Changing a nanobody against ArsD

The nanobody covers a surface where helices meet loops, with hydrophobic side chains lying beside polar and positively charged ones. This surface belongs to ArsD, the trans-acting repressor of the bacterial arsenical resistance operon. Every structure and every shift in binding described here is computed, not measured.

Target sequence: MKVEFFDPPMCCSTGICGPSVDEKLVKVSENIDVLKKRGIEVERYMISQQPLKFRDNQEVYQLVKEKGKEVLPVTVVNEKVIKYGEYPTLEEIEKALGAE

Starting nanobody, the first lead: QVQLVEYGGGSVQAGGYLRLSCVASGSTSSILYMGWYRQAPGKERELVASIYGADGIYYADSVKGRFTISRDNAKNTVYLQMNSLKPEDTAVYYCAAFTEDDIIDLYWGQGTQVTVSS

Residues are numbered sequentially along each chain, not by an antibody scheme. CDR1, CDR2 and CDR3 are the binder's recognition loops.

1. What do Tyr52→Glu and Tyr58→His do in CDR2, where Tyr52 rests on target Pro9, Ile47 and Ser48, and Tyr58 on target Gln49? Result: The mutant is predicted to bind much more weakly than the start, which remains the current lead. No reliable pose emerges. A charge beside proline and isoleucine may be costly, though either change could be responsible.

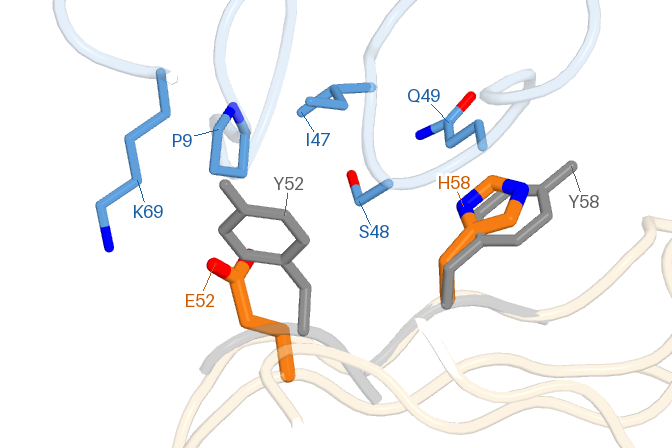
Tyr52→Glu and Tyr58→His are laid onto the earlier pose, with old side chains gray, new ones orange, and target residues, including Pro9, Ile47, Ser48 and Gln49, blue. Only one of the repeated predictions is pictured each time, with dashes for its possible hydrogen bonds; the text goes by what most predictions agree on, which may be fewer bonds.

2. Ile104 in CDR3 sits among target Ile47, Phe54, Arg55, Tyr61 and Val64. How does Ile104→Tyr fare? Result: Predicted binding is far weaker, and the change is dropped. The mutant cannot be placed with confidence; this largely hydrophobic pocket probably has trouble housing a bulky ring with a polar tip.

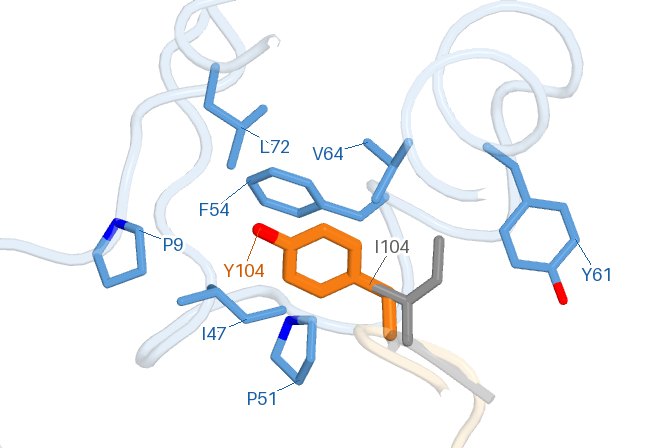
Ile104→Tyr is shown with target residues including Ile47, Phe54, Tyr61 and Val64.

3. What follows from Tyr58→Lys, which replaces the CDR2 ring lying against target Gln49? Result: Predicted binding is about the same, so the current lead stays. Lys58 still meets target Gln49, suggesting that a ring is unnecessary here. Elsewhere, gains such as binder Tyr37 reaching target Leu52 may balance losses such as binder Ser50's hydrogen bond.

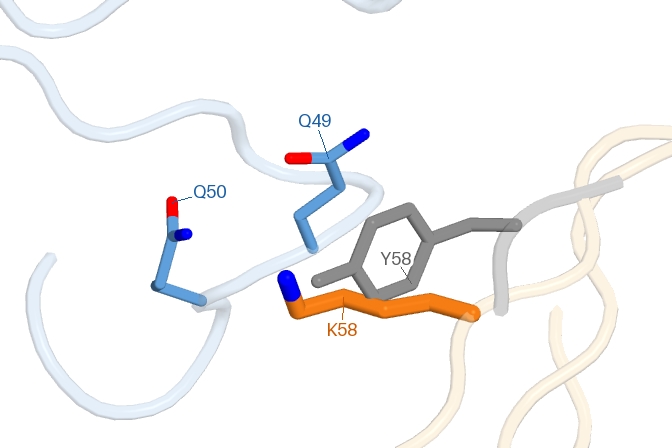
Tyr58→Lys appears beside target Gln49 and Gln50.

4. In CDR3, Asp102 forms a salt bridge with target Lys65, and Ile104 occupies the hydrophobic pocket. What about Asp102→Arg with Ile104→Leu? Result: The mutant is predicted to bind much like the current lead and is not kept. Arg102 has no lasting partner, while Leu104 stays in the pocket, adds target Pro51 and hydrogen-bonds through its backbone to target Arg55. A loss and a gain may cancel.

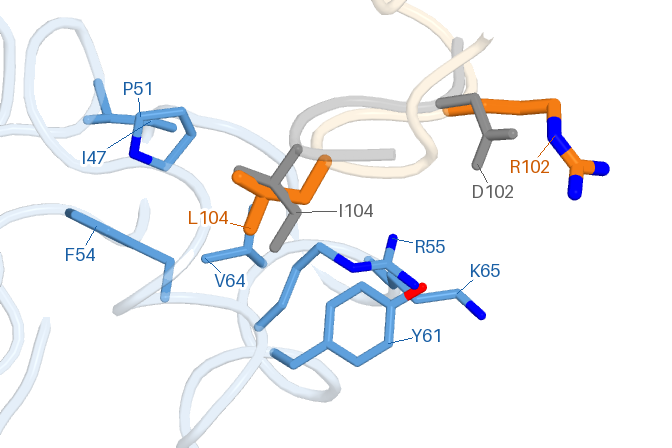
Asp102→Arg and Ile104→Leu are shown with target residues including Pro51, Arg55 and Lys65.

5. Ser50 in CDR2 hydrogen-bonds to the backbone of target Ser48. Asp105 in CDR3 forms salt bridges with target Arg55 and Lys65 and a hydrogen bond with target Tyr61. What do Ser50→Ala and Asp105→Asn do? Result: This mutant is predicted to bind far more weakly and is set aside. Its pose is uncertain. Losing the hydroxyl, the negative charge or both may remove polar anchoring.

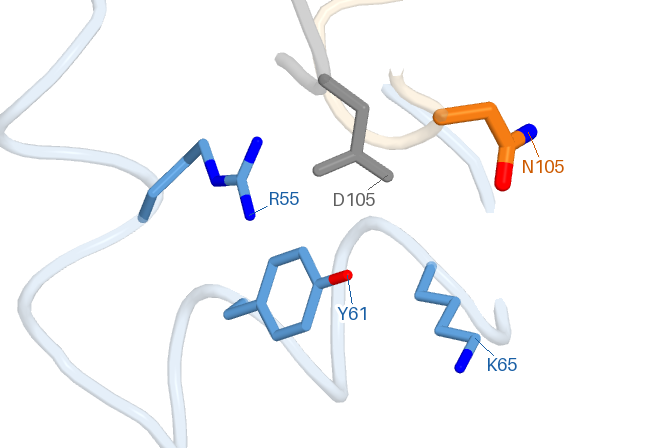
Asp105→Asn is drawn with target Arg55, Tyr61 and Lys65.

6. Gly56 in CDR2 has no consistent contact with the target. What happens with Gly56→Met? Result: The mutant is predicted to bind more tightly and becomes the current lead. Met56 lies against target Pro9 and Met10, and binder Phe98 picks up target Pro51, though binder Tyr33 leaves target Ser48. The flexible, nonpolar side chain likely covers a hydrophobic patch that glycine cannot reach.

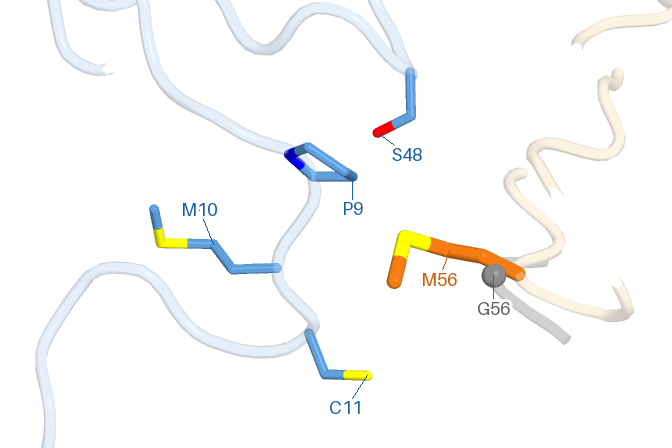
Gly56→Met appears with target Pro9, Met10, Cys11 and Ser48.

7. Leu32 in CDR1 only grazes target Lys69, while binder Tyr52 covers target Pro9, Ile47 and Ser48. How do Leu32→Ser and Tyr52→Val fare? Result: Much weaker binding is predicted, and neither is kept. There is no dependable pose. Valine may be too short to replace the ring, but its effect is not separated from the serine's.

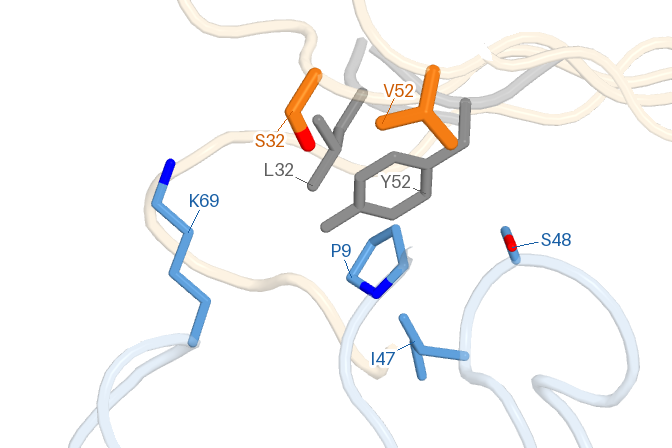
Leu32→Ser and Tyr52→Val are shown with target Pro9, Ile47, Ser48 and Lys69.

8. What comes of Tyr52→Leu, Ile103→Val and Leu106→Phe? The tyrosine covers target Pro9, Ile47 and Ser48; in CDR3, Ile103 touches target Val64 and Lys69, and Leu106 touches target Leu52. Result: The current lead stands, as the mutant is predicted to bind far more weakly. Binder Leu52 loses target Ile47, Val103 loses target Lys69, and binder Asp102 loses its salt bridge. These losses may outweigh Phe106's added reach to target Pro51 and Arg55.

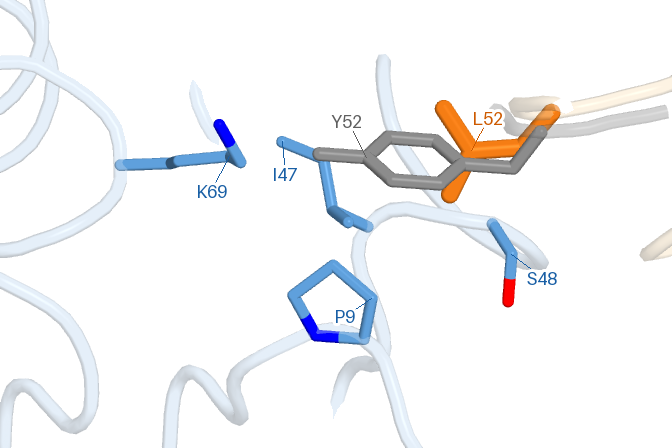
Tyr52→Leu is drawn with target Pro9, Ile47, Ser48 and Lys69.

9. What does Tyr52→Trp do alone, at the same spot over target Pro9, Ile47 and Ser48? Result: Predicted binding is essentially unchanged, and tyrosine stays. Trp52 keeps the same partners, and binder Tyr33 regains target Ser48. Either flat aromatic face seems to suit these loops.

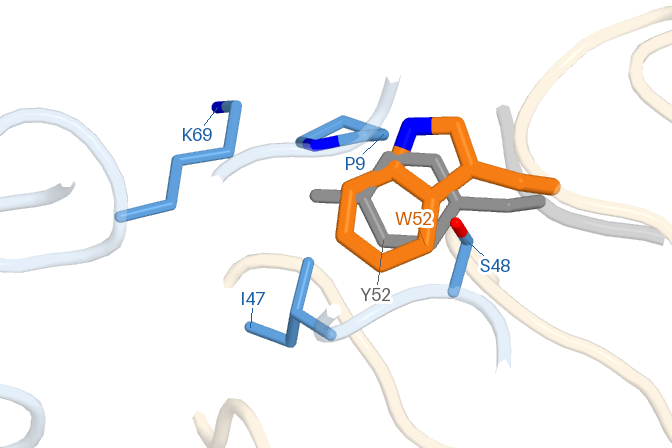
Tyr52→Trp appears with target Pro9, Ile47, Ser48 and Lys69.

10. Met34 in CDR1 has no regular target partner, while binder Ile104 fills the pocket, its backbone now hydrogen-bonded to target Arg55. What about Met34→Ile with Ile104→Leu? Result: Tighter binding is predicted, and both changes enter the current lead. Leu104 keeps that bond and trades packing against target Arg55 for Pro51, while binder Ile103 gains a backbone hydrogen bond to target Lys65. Leucine's shape may fit better, although Ile34, still off the interface, could act indirectly.

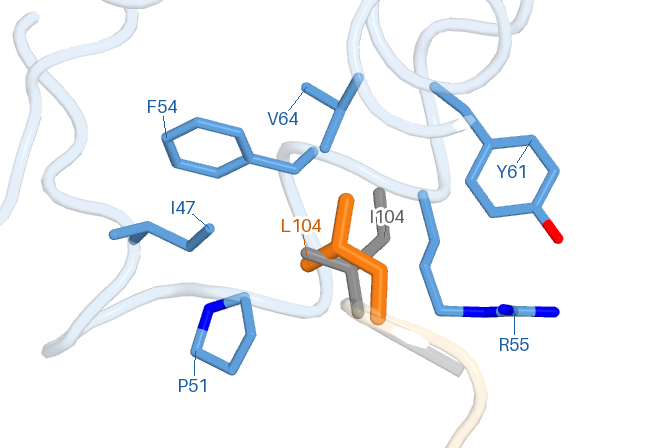
Ile104→Leu is shown among target Ile47, Pro51, Phe54, Arg55, Tyr61 and Val64.

11. Thr28 in CDR1 makes no sustained contact with the target. What follows from Thr28→Ile? Result: The mutant is predicted to bind about as tightly as the current lead, which stays. Ile28 also finds no partner, probably explaining the indifference. Elsewhere, binder Phe98 gains target Ile47 and binder Tyr37 loses target Leu52.

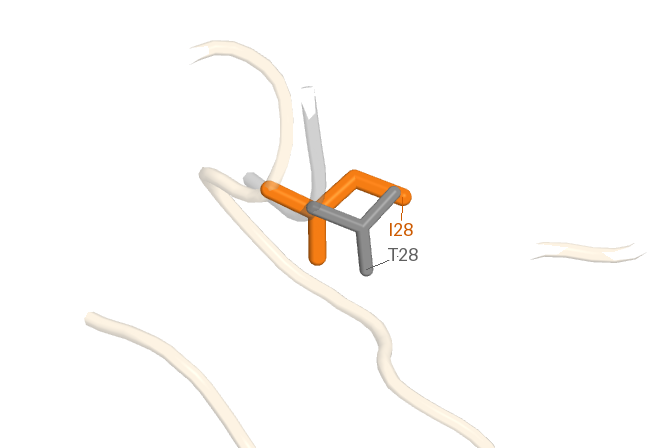
Thr28→Ile is shown with no target residue near enough to draw.

12. What do Ile31→Phe, Tyr52→Trp and Leu106→Phe do together? Ile31 in CDR1 lacks a steady partner, Tyr52 covers target Pro9, Ile47 and Ser48, and Leu106 meets target Leu52. Result: The mutant is predicted to bind more tightly and takes over as the current lead. Phe31 stays off the interface, Trp52 keeps the tyrosine's partners, Phe106 spreads over target Pro51, Leu52 and Arg55, and framework Trp108 reaches target Leu52. This broader packing may outweigh the loss of binder Asp102's salt bridge, Leu104's backbone bond and Met56's contact with target Met10, but no single change can be credited.

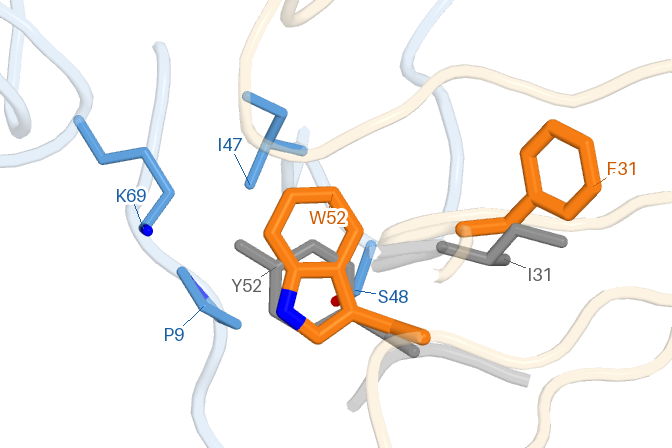
Tyr52→Trp and Ile31→Phe appear with target Pro9, Ile47, Ser48 and Lys69.

13. In the binder, Trp52 covers the target loops, Asp102 now just brushes target Lys65, and Leu104 fills the pocket. How do Trp52→Val, Asp102→Tyr and Leu104→Met fare? Result: Predicted binding weakens sharply, and all are dropped. No trustworthy pose shows why, but losing the ring at position 52 is a plausible cause, as in mutants 1, 7 and 8.

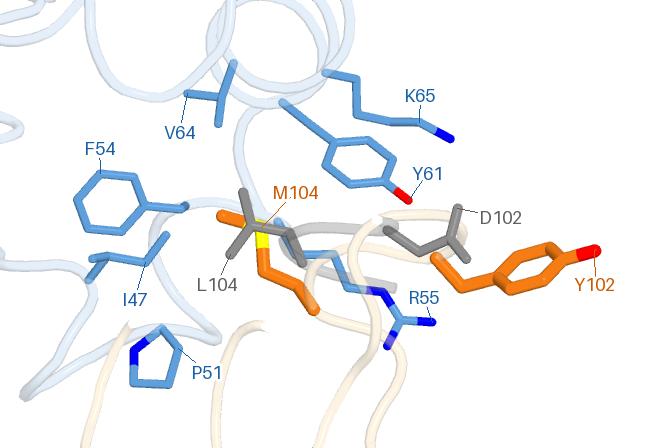
Leu104→Met and Asp102→Tyr are drawn with target residues including Phe54, Tyr61, Val64 and Lys65.

14. Met56 in CDR2 now rests on target Pro9 alone. What does Met56→Phe do? Result: Predicted binding holds level, and methionine stays. Phe56 reaches target Pro9 and Met10, and binder Asp102 recovers its salt bridge, but binder Phe98 leaves target Pro51 and binder Ile103 loses its backbone bond. Either hydrophobic side chain apparently serves.

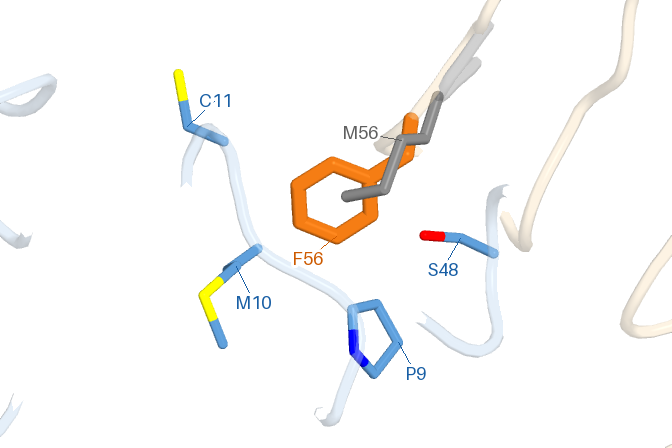
Met56→Phe is shown with target Pro9, Met10, Cys11 and Ser48.

15. What about Trp52→Tyr, Asp101→Arg and Asp102→Glu? Trp52 covers target Pro9, Ile47 and Ser48; in CDR3, Asp101 has no stable partner and Asp102 skims target Lys65. Result: Little difference in binding is predicted, so the current lead is retained. Tyr52 covers the same residues, neither Arg101 nor Glu102 holds a contact, and binder Ile103 loses its backbone bond. Charge at position 101 seems to matter little.

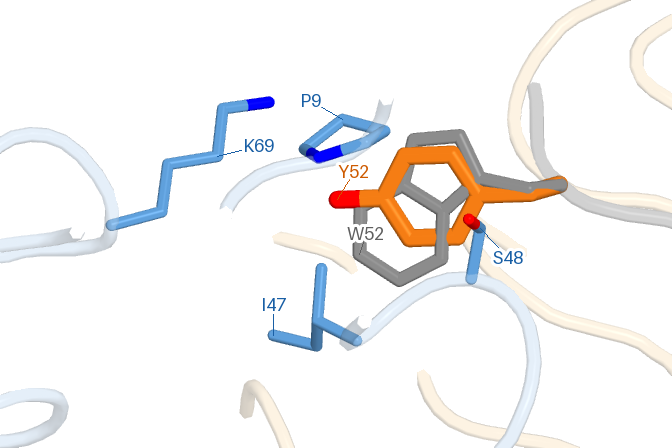
Trp52→Tyr appears with target Pro9, Ile47, Ser48 and Lys69.

16. Asp105 in CDR3 hydrogen-bonds to target Tyr61 and forms a salt bridge with target Lys65. What happens with Asp105→Ser? Result: The mutant is predicted to bind much more weakly and is discarded. The binder adopts a different pose, with Ser105 only glancing off target Leu52 and Arg55. Short, neutral serine probably cannot replace the carboxylate as an anchor.

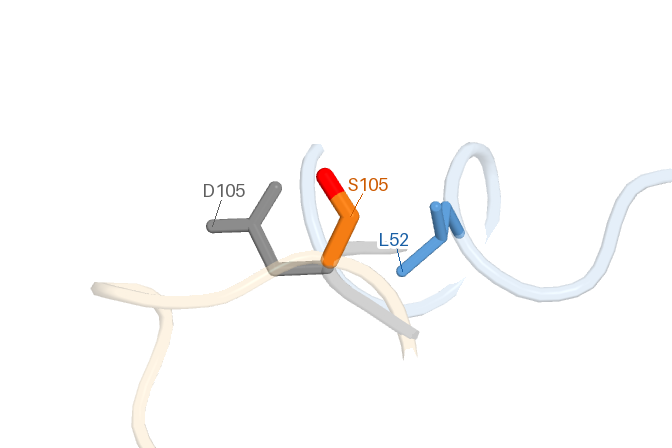
Asp105→Ser is shown with target Leu52, the old binder laid onto the new pose.

The best design overall is mutant 12, which carries Ile31→Phe, Met34→Ile, Tyr52→Trp, Gly56→Met, Ile104→Leu and Leu106→Phe. It is predicted to bind far more tightly than the start, and its interface is modelled with confidence.

Final sequence: QVQLVEYGGGSVQAGGYLRLSCVASGSTSSFLYIGWYRQAPGKERELVASIWGADMIYYADSVKGRFTISRDNAKNTVYLQMNSLKPEDTAVYYCAAFTEDDILDFYWGQGTQVTVSS

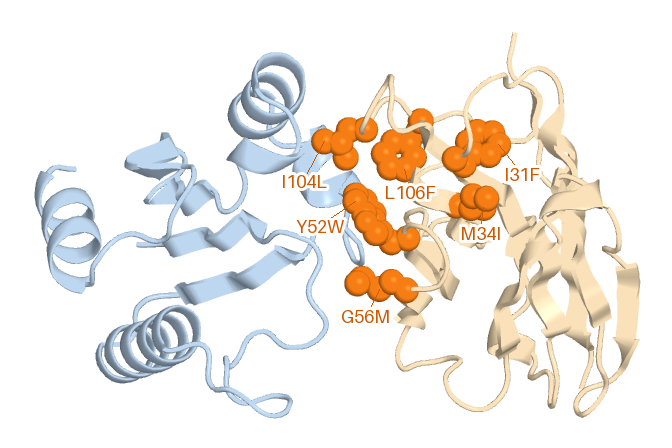
The whole final complex shows the target in pale blue and the binder in pale orange, with side chains that differ from the start as orange spheres.

What does this target want from a binder? In CDR2, the predictions favor tyrosine or tryptophan at position 52, over target Pro9, Ile47 and Ser48, and a sizeable hydrophobic residue, methionine or phenylalanine, at 56. In CDR3, they favor a branched aliphatic residue at 104, in the pocket lined by target Ile47, Phe54, Tyr61 and Val64, and aspartate at 105, facing target Tyr61 and Lys65.

The best design also has Phe106 across target Pro51, Leu52 and Arg55, Ile103 against target Val64 and Lys69, and Ser50 bonded to the backbone of target Ser48, though none of these positions is tested alone. Binder positions 28, 58 and 101 appear tolerant of the changes tried. The predictions argue against tyrosine at 104 and against removing the charge at 105, and every mutant lacking an aromatic ring at 52, always alongside other changes, is predicted to bind far more weakly.